The target is a LexA repressor DNA-binding domain-containing protein from Phyllobacterium.

Target sequence: MFENDEIEERAKRLIAASPALAREIVRQYDPKPKRLTERQQQALDLLKAYQDEQNGDPLTYKEAAEALGCSSTAAFYMLHRLQARGHVEIEPHQRRSIILKAA

Starting nanobody, numbered sequentially along its chain: QVQLQESGGGLVQAGGSLRLSCTVSGRISRFSTMGWFRQAAGKGREFVAAMESFFGRTYHTDSVKGRFTISKDSAKNTMYLQMNSLKPEDTAVYYCAHRNGAFDPDPPELYKNWGQGTQVTVSS

A model of the two together, with the target as the first chain:
Amino acid sequence: MFENDEIEERAKRLIAASPALAREIVRQYDPKPKRLTERQQQALDLLKAYQDEQNGDPLTYKEAAEALGCSSTAAFYMLHRLQARGHVEIEPHQRRSIILKAA
Amino acid sequence: QVQLQESGGGLVQAGGSLRLSCTVSGRISRFSTMGWFRQAAGKGREFVAAMESFFGRTYHTDSVKGRFTISKDSAKNTMYLQMNSLKPEDTAVYYCAHRNGAFDPDPPELYKNWGQGTQVTVSS
């Protein structure tokens, strides 16, 4: 089990316990996707093209790593960066957890 | 299944040229990378050059830049390595290899399919 699961669960509890905290979190994060580096944009473009060829379903981590052509660890960090910038949503506890957001 | 076969190796004098061929059987995905590696006696496999399909990028290790050129002929389903200004240090068995993905072309452990290799010997 990854430490990210524990952090995510703590965040969910905090948000559920406080609507004011939930509103503040939304206010702090720009709802528009943030700019990506050239490498991050290339990764996103590749993942979107790969997903389209795979019938459009959300990707697994393994599929994302294969499409990118990197280690599972490198794929995890790239996906996390894309999520932090608003281009990817990672659903906890789902096998097909990688959701690529529309621009 | 992707199967690979190298050809074009041989003995050449320093300063000379060779063109290696890698004939591919099977379908190469547009999300894949083809690479050339080499292995000198007593050493591990060393990255030489790669061609990835999605962005159309090519890569060359520093020691071969300007001397080696990777290319392909899609009609013949063949990848090439044009090797010019050869040095004795280029002596090795050369392998072509195939993998999924577009990033990190260097690590040999990411390549799933390998050819048998072709010997290149550069005499002084």

All structures and outcomes here are computed predictions, unverified by experiment.

## Design 1

What does G56E/N100F/L110W do to the starting binder? G56 in CDR2 has no steady contact, while in CDR3, N100 grazes the target's E66 and G69, and L110 grazes G69.

Prediction: The design ranks better, and all three mutations carry forward. F100 packs against the target's Y50, E66 and A67, and W110 against C70 and S71, while E56 finds no steady partner. The binder's A102 gains packing on L46 and a backbone hydrogen bond to A67, as G101 loses its bond to E66. The added packing probably helps.

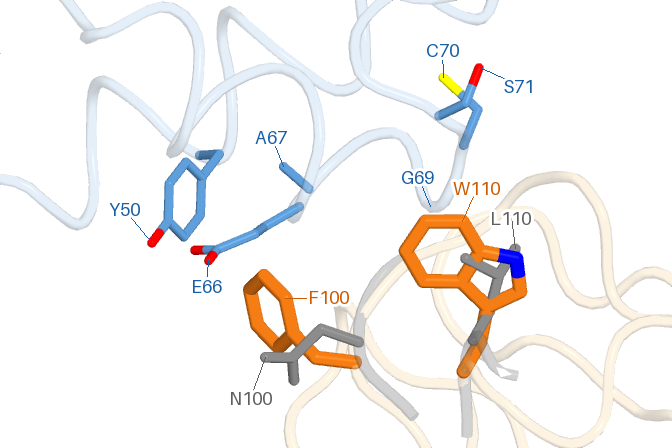
N100F/L110W near the target's Y50, E66, A67, C70 and S71, with old side chains gray, new ones orange and target residues blue. In every panel, a dashed line is a polar contact in that particular model; only those that persist from model to model count as bonds in the text.

## Design 2

How does F100H/A102W/W110N compare with design 1? F100 and W110 make the contacts just described, and A102 touches the target's L46 and bonds to the backbone of A67 and L68.

Prediction: It ranks far worse, with no reliable pose. Tryptophan may crowd alanine's small space, while the polar replacements offer less hydrophobic surface.

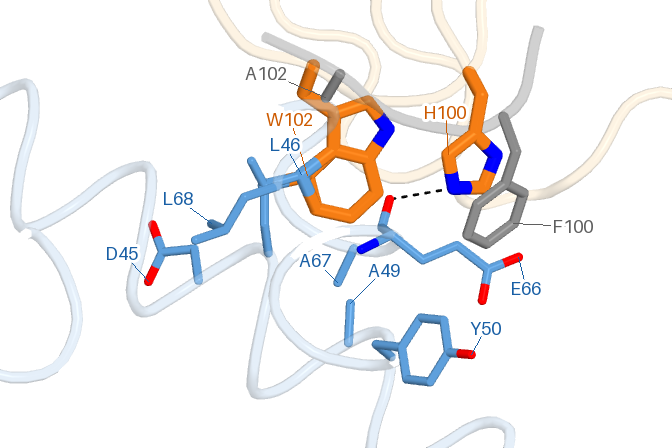
A102W/F100H near the target's L46, Y50, A67 and L68.

## Design 3

What about F54A/R57V/R99A? In CDR2, F54 rests on the target's D45, L46 and A49, and R57 hydrogen-bonds to Q42. In CDR3, R99 bonds to the backbone of G69.

Prediction: Predicted affinity falls sharply, and the placement becomes uncertain. Removing a ring and two hydrogen-bond donors probably costs too much.

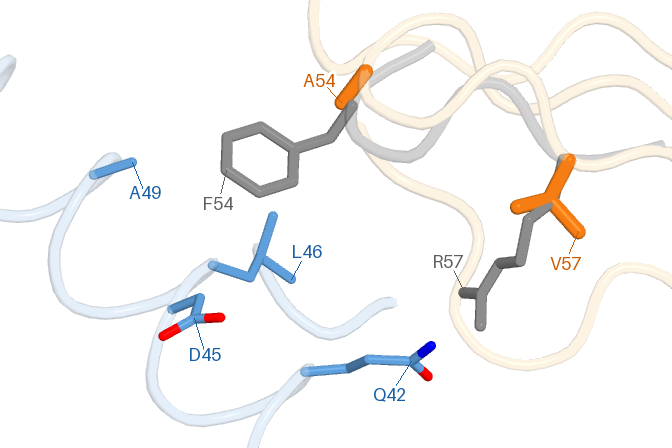
F54A/R57V, laid onto the earlier pose, near the target's Q42, D45, L46 and A49.

## Design 4

How does F54M/F100W/G101N fare? F54 and F100 pack around the target's L46 and Y50 respectively, and G101 skims E66 through G69.

Prediction: It falls far behind design 1, and no dependable complex emerges. The loop may need glycine's compactness, though either phenylalanine swap could also be responsible.

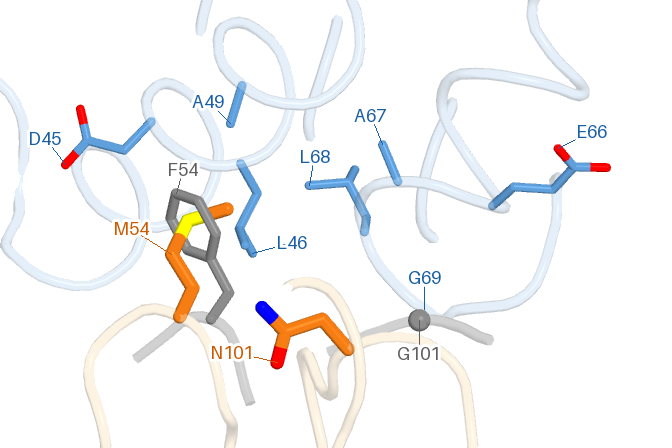
G101N/F54M near the target's L46, A49 and E66 through G69.

## Design 5

What follows from F100D/F103Y/D104E? F100 lies against the target's E66, and D104 against C70. F103 packs on R39, Q42, A43 and L68, with a backbone bond to L68.

Prediction: The design underperforms badly in silico, without a settled pose. D100 may be repelled by the target's E66, and tyrosine's hydroxyl may fit poorly.

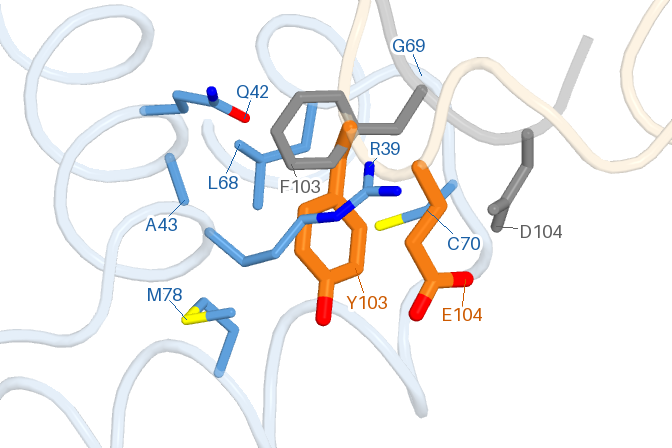
F103Y/D104E near the target's R39, A43, L68 and C70.

## Design 6

Where does R30I/F100W/F103L land? R30 in CDR1 forms a salt bridge with the target's E53, while F100 and F103 pack near Y50 and L68 respectively.

Prediction: Far below design 1, with its position on the target unresolved. Isoleucine cannot form the salt bridge, and both reshaped side chains may pack less well.

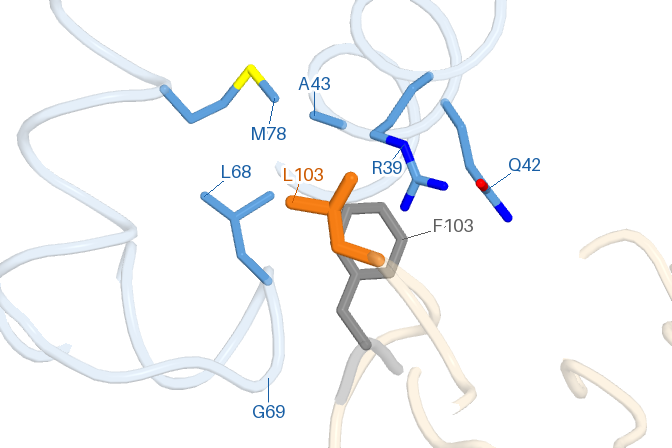
F103L near the target's R39, Q42, A43 and L68.

## Design 7

What happens with F31M/F100E/G101M? F31 in CDR1 covers the target's L46, A49, Y50 and E53, while F100 and G101 lie beside E66.

Prediction: The ranking drops steeply, and no trustworthy pose remains. Two rings are gone, and E100 could bring a negative charge near the target's E66.

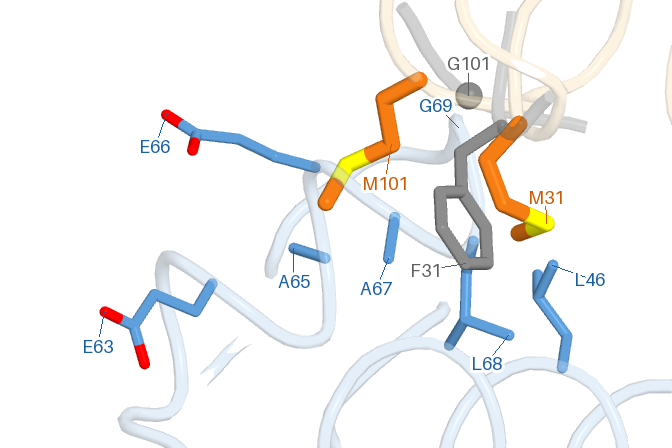
F31M/G101M, laid onto the earlier pose, near the target's L46 and E66 through G69.

## Design 8

What is the effect of F31Y/F54S/F55M? All three phenylalanines touch the target's L46, and F55 in CDR2 also reaches Q42.

Prediction: It ranks much worse and cannot be placed reliably. These changes probably weaken the hydrophobic cover over that helix.

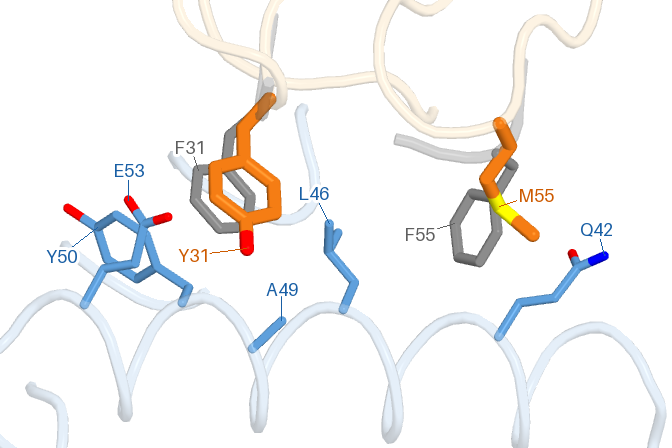
F31Y/F55M, laid onto the earlier pose, near the target's Q42, L46, A49 and Y50.

## Design 9

How does R99K/P107S/W110L fare in CDR3? R99 packs on the target's G69 and bonds to its backbone, P107 has no steady contact, and W110 covers C70 and S71.

Prediction: It comes out far ahead and becomes the best design so far, with all three mutations kept. K99 retains the hydrogen bond, the restored L110 touches C70, and S107 has no steady partner. The binder's R57 trades Q42 for a salt bridge with E38, F103 adds L46, and D104 leaves C70 and pairs with R39, while A102 loses its A67 bond. The loops may settle more favorably, but the contacts do not single out a cause.

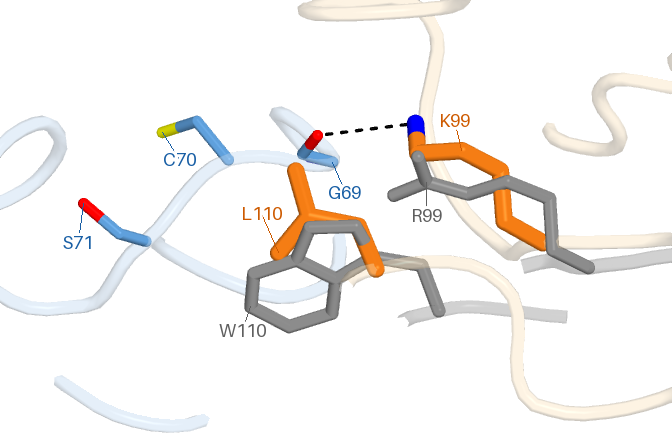
W110L/R99K near the target's G69, C70 and S71.

## Design 10

How does R57L/F100I/F103L compare with design 9? R57 pairs with the target's E38, F100 packs on Y50, E66 and A67, and F103 on R39, Q42, A43, L46 and L68.

Prediction: It ranks worse. L57 only brushes the target's Q42, I100 packs on E66 alone, and L103 loses Q42 and A43 but keeps its backbone bond. Although L110 gains S71, the lost salt bridge and thinner packing probably outweigh this.

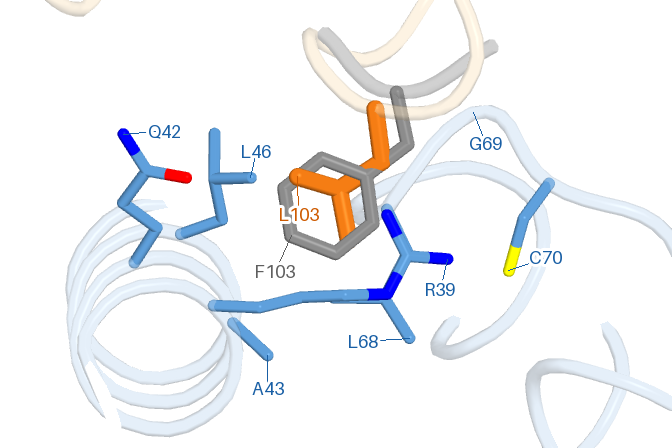
F103L near the target's R39, Q42, A43, L46 and L68.

## Design 11

What does R57S/K99M/F100K bring? R57 pairs with the target's E38, K99 bonds to G69, and F100 rests on Y50.

Prediction: Modelled affinity falls a long way, with no clear pose. Serine cannot form the salt bridge, nor methionine donate the hydrogen bond, and both losses probably matter.

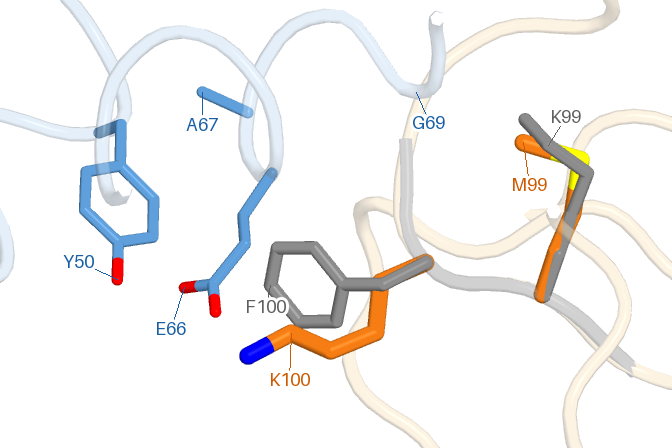
F100K/K99M, laid onto the earlier pose, near the target's Y50, E66, A67 and G69.

## Design 12

And F55E/F100A/D104T? F55 packs on the target's Q42, D45 and L46, F100 on Y50, E66 and A67, and D104 pairs with R39.

Prediction: It lands far behind design 9. E55 sits near the target's like-charged D45, A100 barely reaches E66 and G69, and T104 bonds to the backbone of G69 instead of pairing with R39. The binder's A102 and F103 lose L46, and L110 loses C70, though R57 gains packing on Q42. Repulsion and lost packing are likely causes.

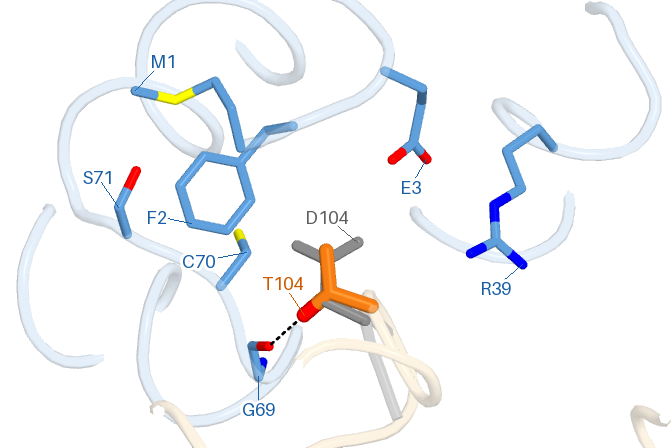
D104T near the target's R39, G69 and C70.

## Design 13

What comes of F54V/F55R/F100I? F54 and F55 share the target's D45 and L46, and F100 touches Y50.

Prediction: It underperforms heavily in silico, and the pose is uncertain. I100 still allows a pose in design 10, so the two CDR2 swaps may be especially costly.

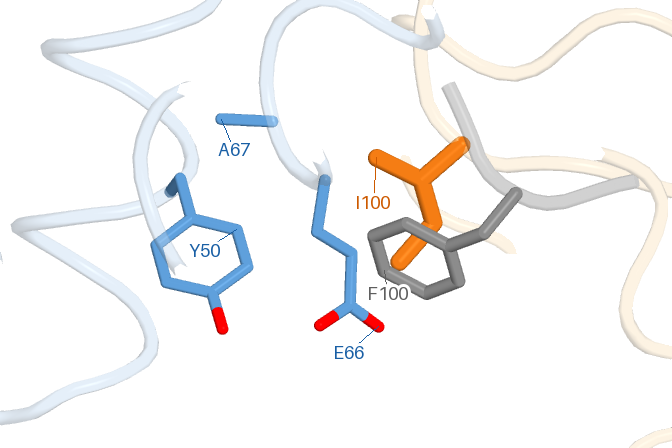
F100I near the target's Y50, E66 and A67.

## Design 14

How does K99Q/F100V/F103L rank? K99 bonds to the target's G69, while F100 and F103 pack on A67 and L68 respectively.

Prediction: Far worse, with no convincing placement. Glutamine lacks lysine's charge and reach, and the smaller side chains probably leave gaps.

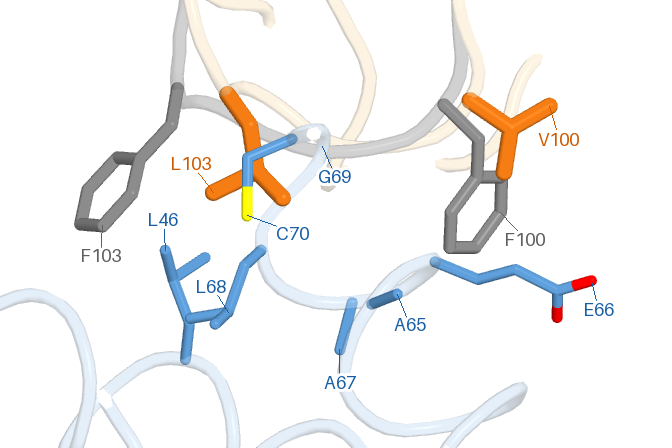
F103L/F100V, laid onto the earlier pose, near the target's L46, A67 and L68.

## Design 15

What changes with F31H/R57W/K99G? F31 spans the target's helix from L46 to E53, R57 pairs with E38, and K99 bonds to G69.

Prediction: Expected affinity drops greatly, and the complex is poorly defined. Losing both charged anchors may be to blame, along with the more polar ring at 31.

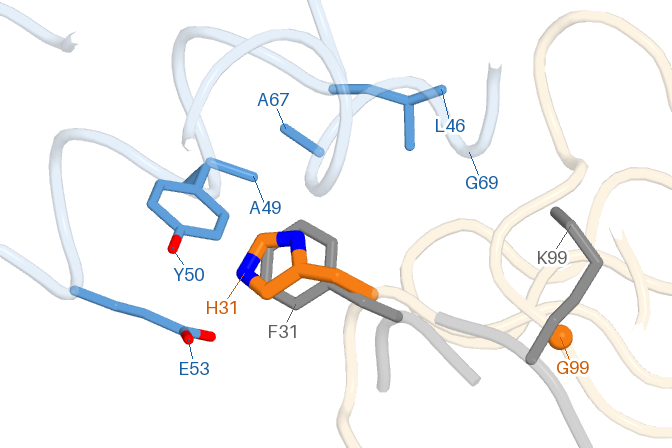
F31H/K99G near the target's L46, Y50, E53 and G69.

## Design 16

What about F31W/F54E/G101F? F31 and F54 share the target's L46 and A49, and G101 lightly touches E66 through G69.

Prediction: It trails design 9 widely, with no firm pose. E54 could repel the target's D45, and the new rings may be too bulky.

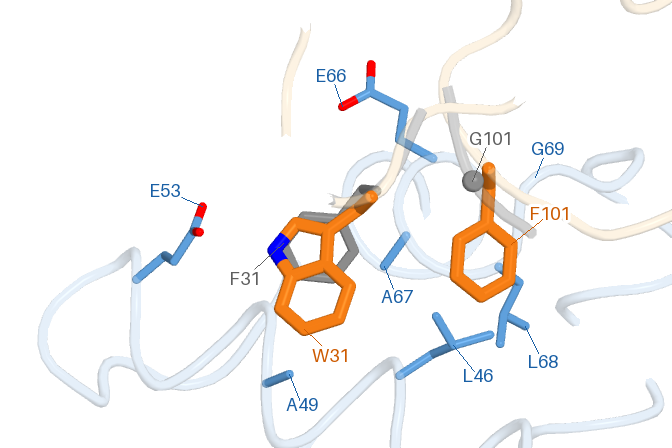
F31W/G101F, laid onto the earlier pose, near the target's L46, A49, E66 and A67.

## Design 17

Where does F55W/R57V/F103Y stand? F55 and F103 both touch the target's Q42 and L46, and R57 pairs with E38.

Prediction: It ranks much worse, without a reliable placement. Valine cannot pair with E38, and the enlarged aromatics may not fit.

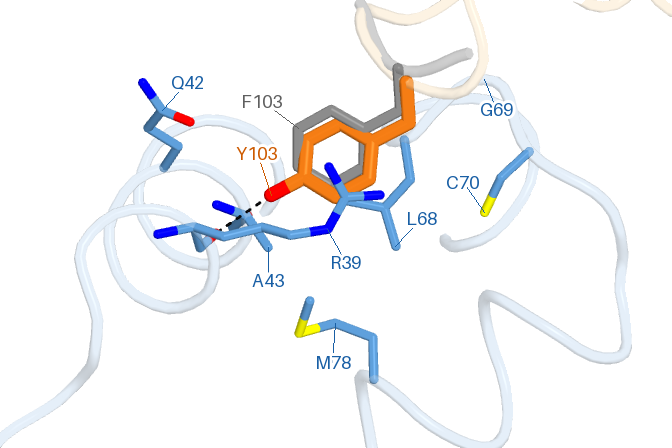
F103Y near the target's R39, Q42, A43 and L68.

## Design 18

What does F54I/G101W/A102I do? F54 and A102 touch the target's L46, A102 bonds to the backbone of L68, and G101 skims E66 through G69.

Prediction: It comes out far behind, with no dependable pose. Added bulk at 101 and 102 may keep the two backbones apart.

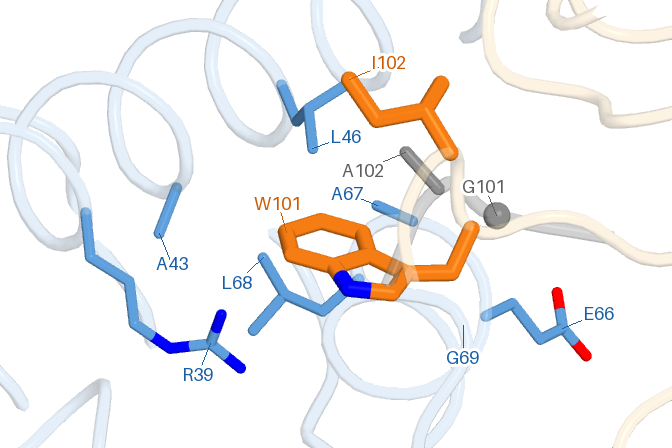
G101W/A102I near the target's L46, E66, A67 and L68.

## What the predictions favor

Design 9 is the best overall, ranking far above the start with a confidently modelled interface. Its net mutations are G56E/R99K/N100F/P107S.

Final sequence: QVQLQESGGGLVQAGGSLRLSCTVSGRISRFSTMGWFRQAAGKGREFVAAMESFFERTYHTDSVKGRFTISKDSAKNTMYLQMNSLKPEDTAVYYCAHKFGAFDPDSPELYKNWGQGTQVTVSS

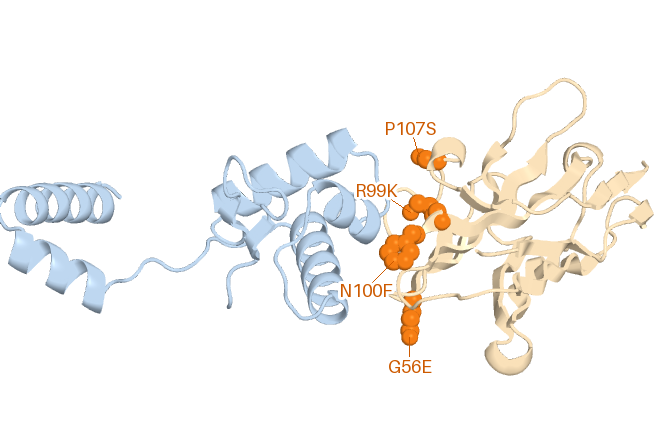
The whole final complex, with the target pale blue, the binder pale orange and side chains that differ from the start as orange spheres.

Every design changes three positions at once, so individual preferences are inferences. The predictions favor phenylalanine at binder positions 31, 54, 55, 100 and 103, covering the target's helical surface around L46, Y50 and L68. Small residues at 101 and 102 appear to let CDR3 approach closely, so that A102 and F103 bond to the target's backbone at L68.

Around this core, they favor the binder's R30, R57 and D104 opposite the target's E53, E38 and R39, a long basic side chain at 99 reaching G69, and leucine at 110 against C70. They disfavor replacing the five phenylalanines, even with other aromatics, adding bulk at 101 or 102, removing the charged anchors, and placing acidic side chains near the target's D45 or E66.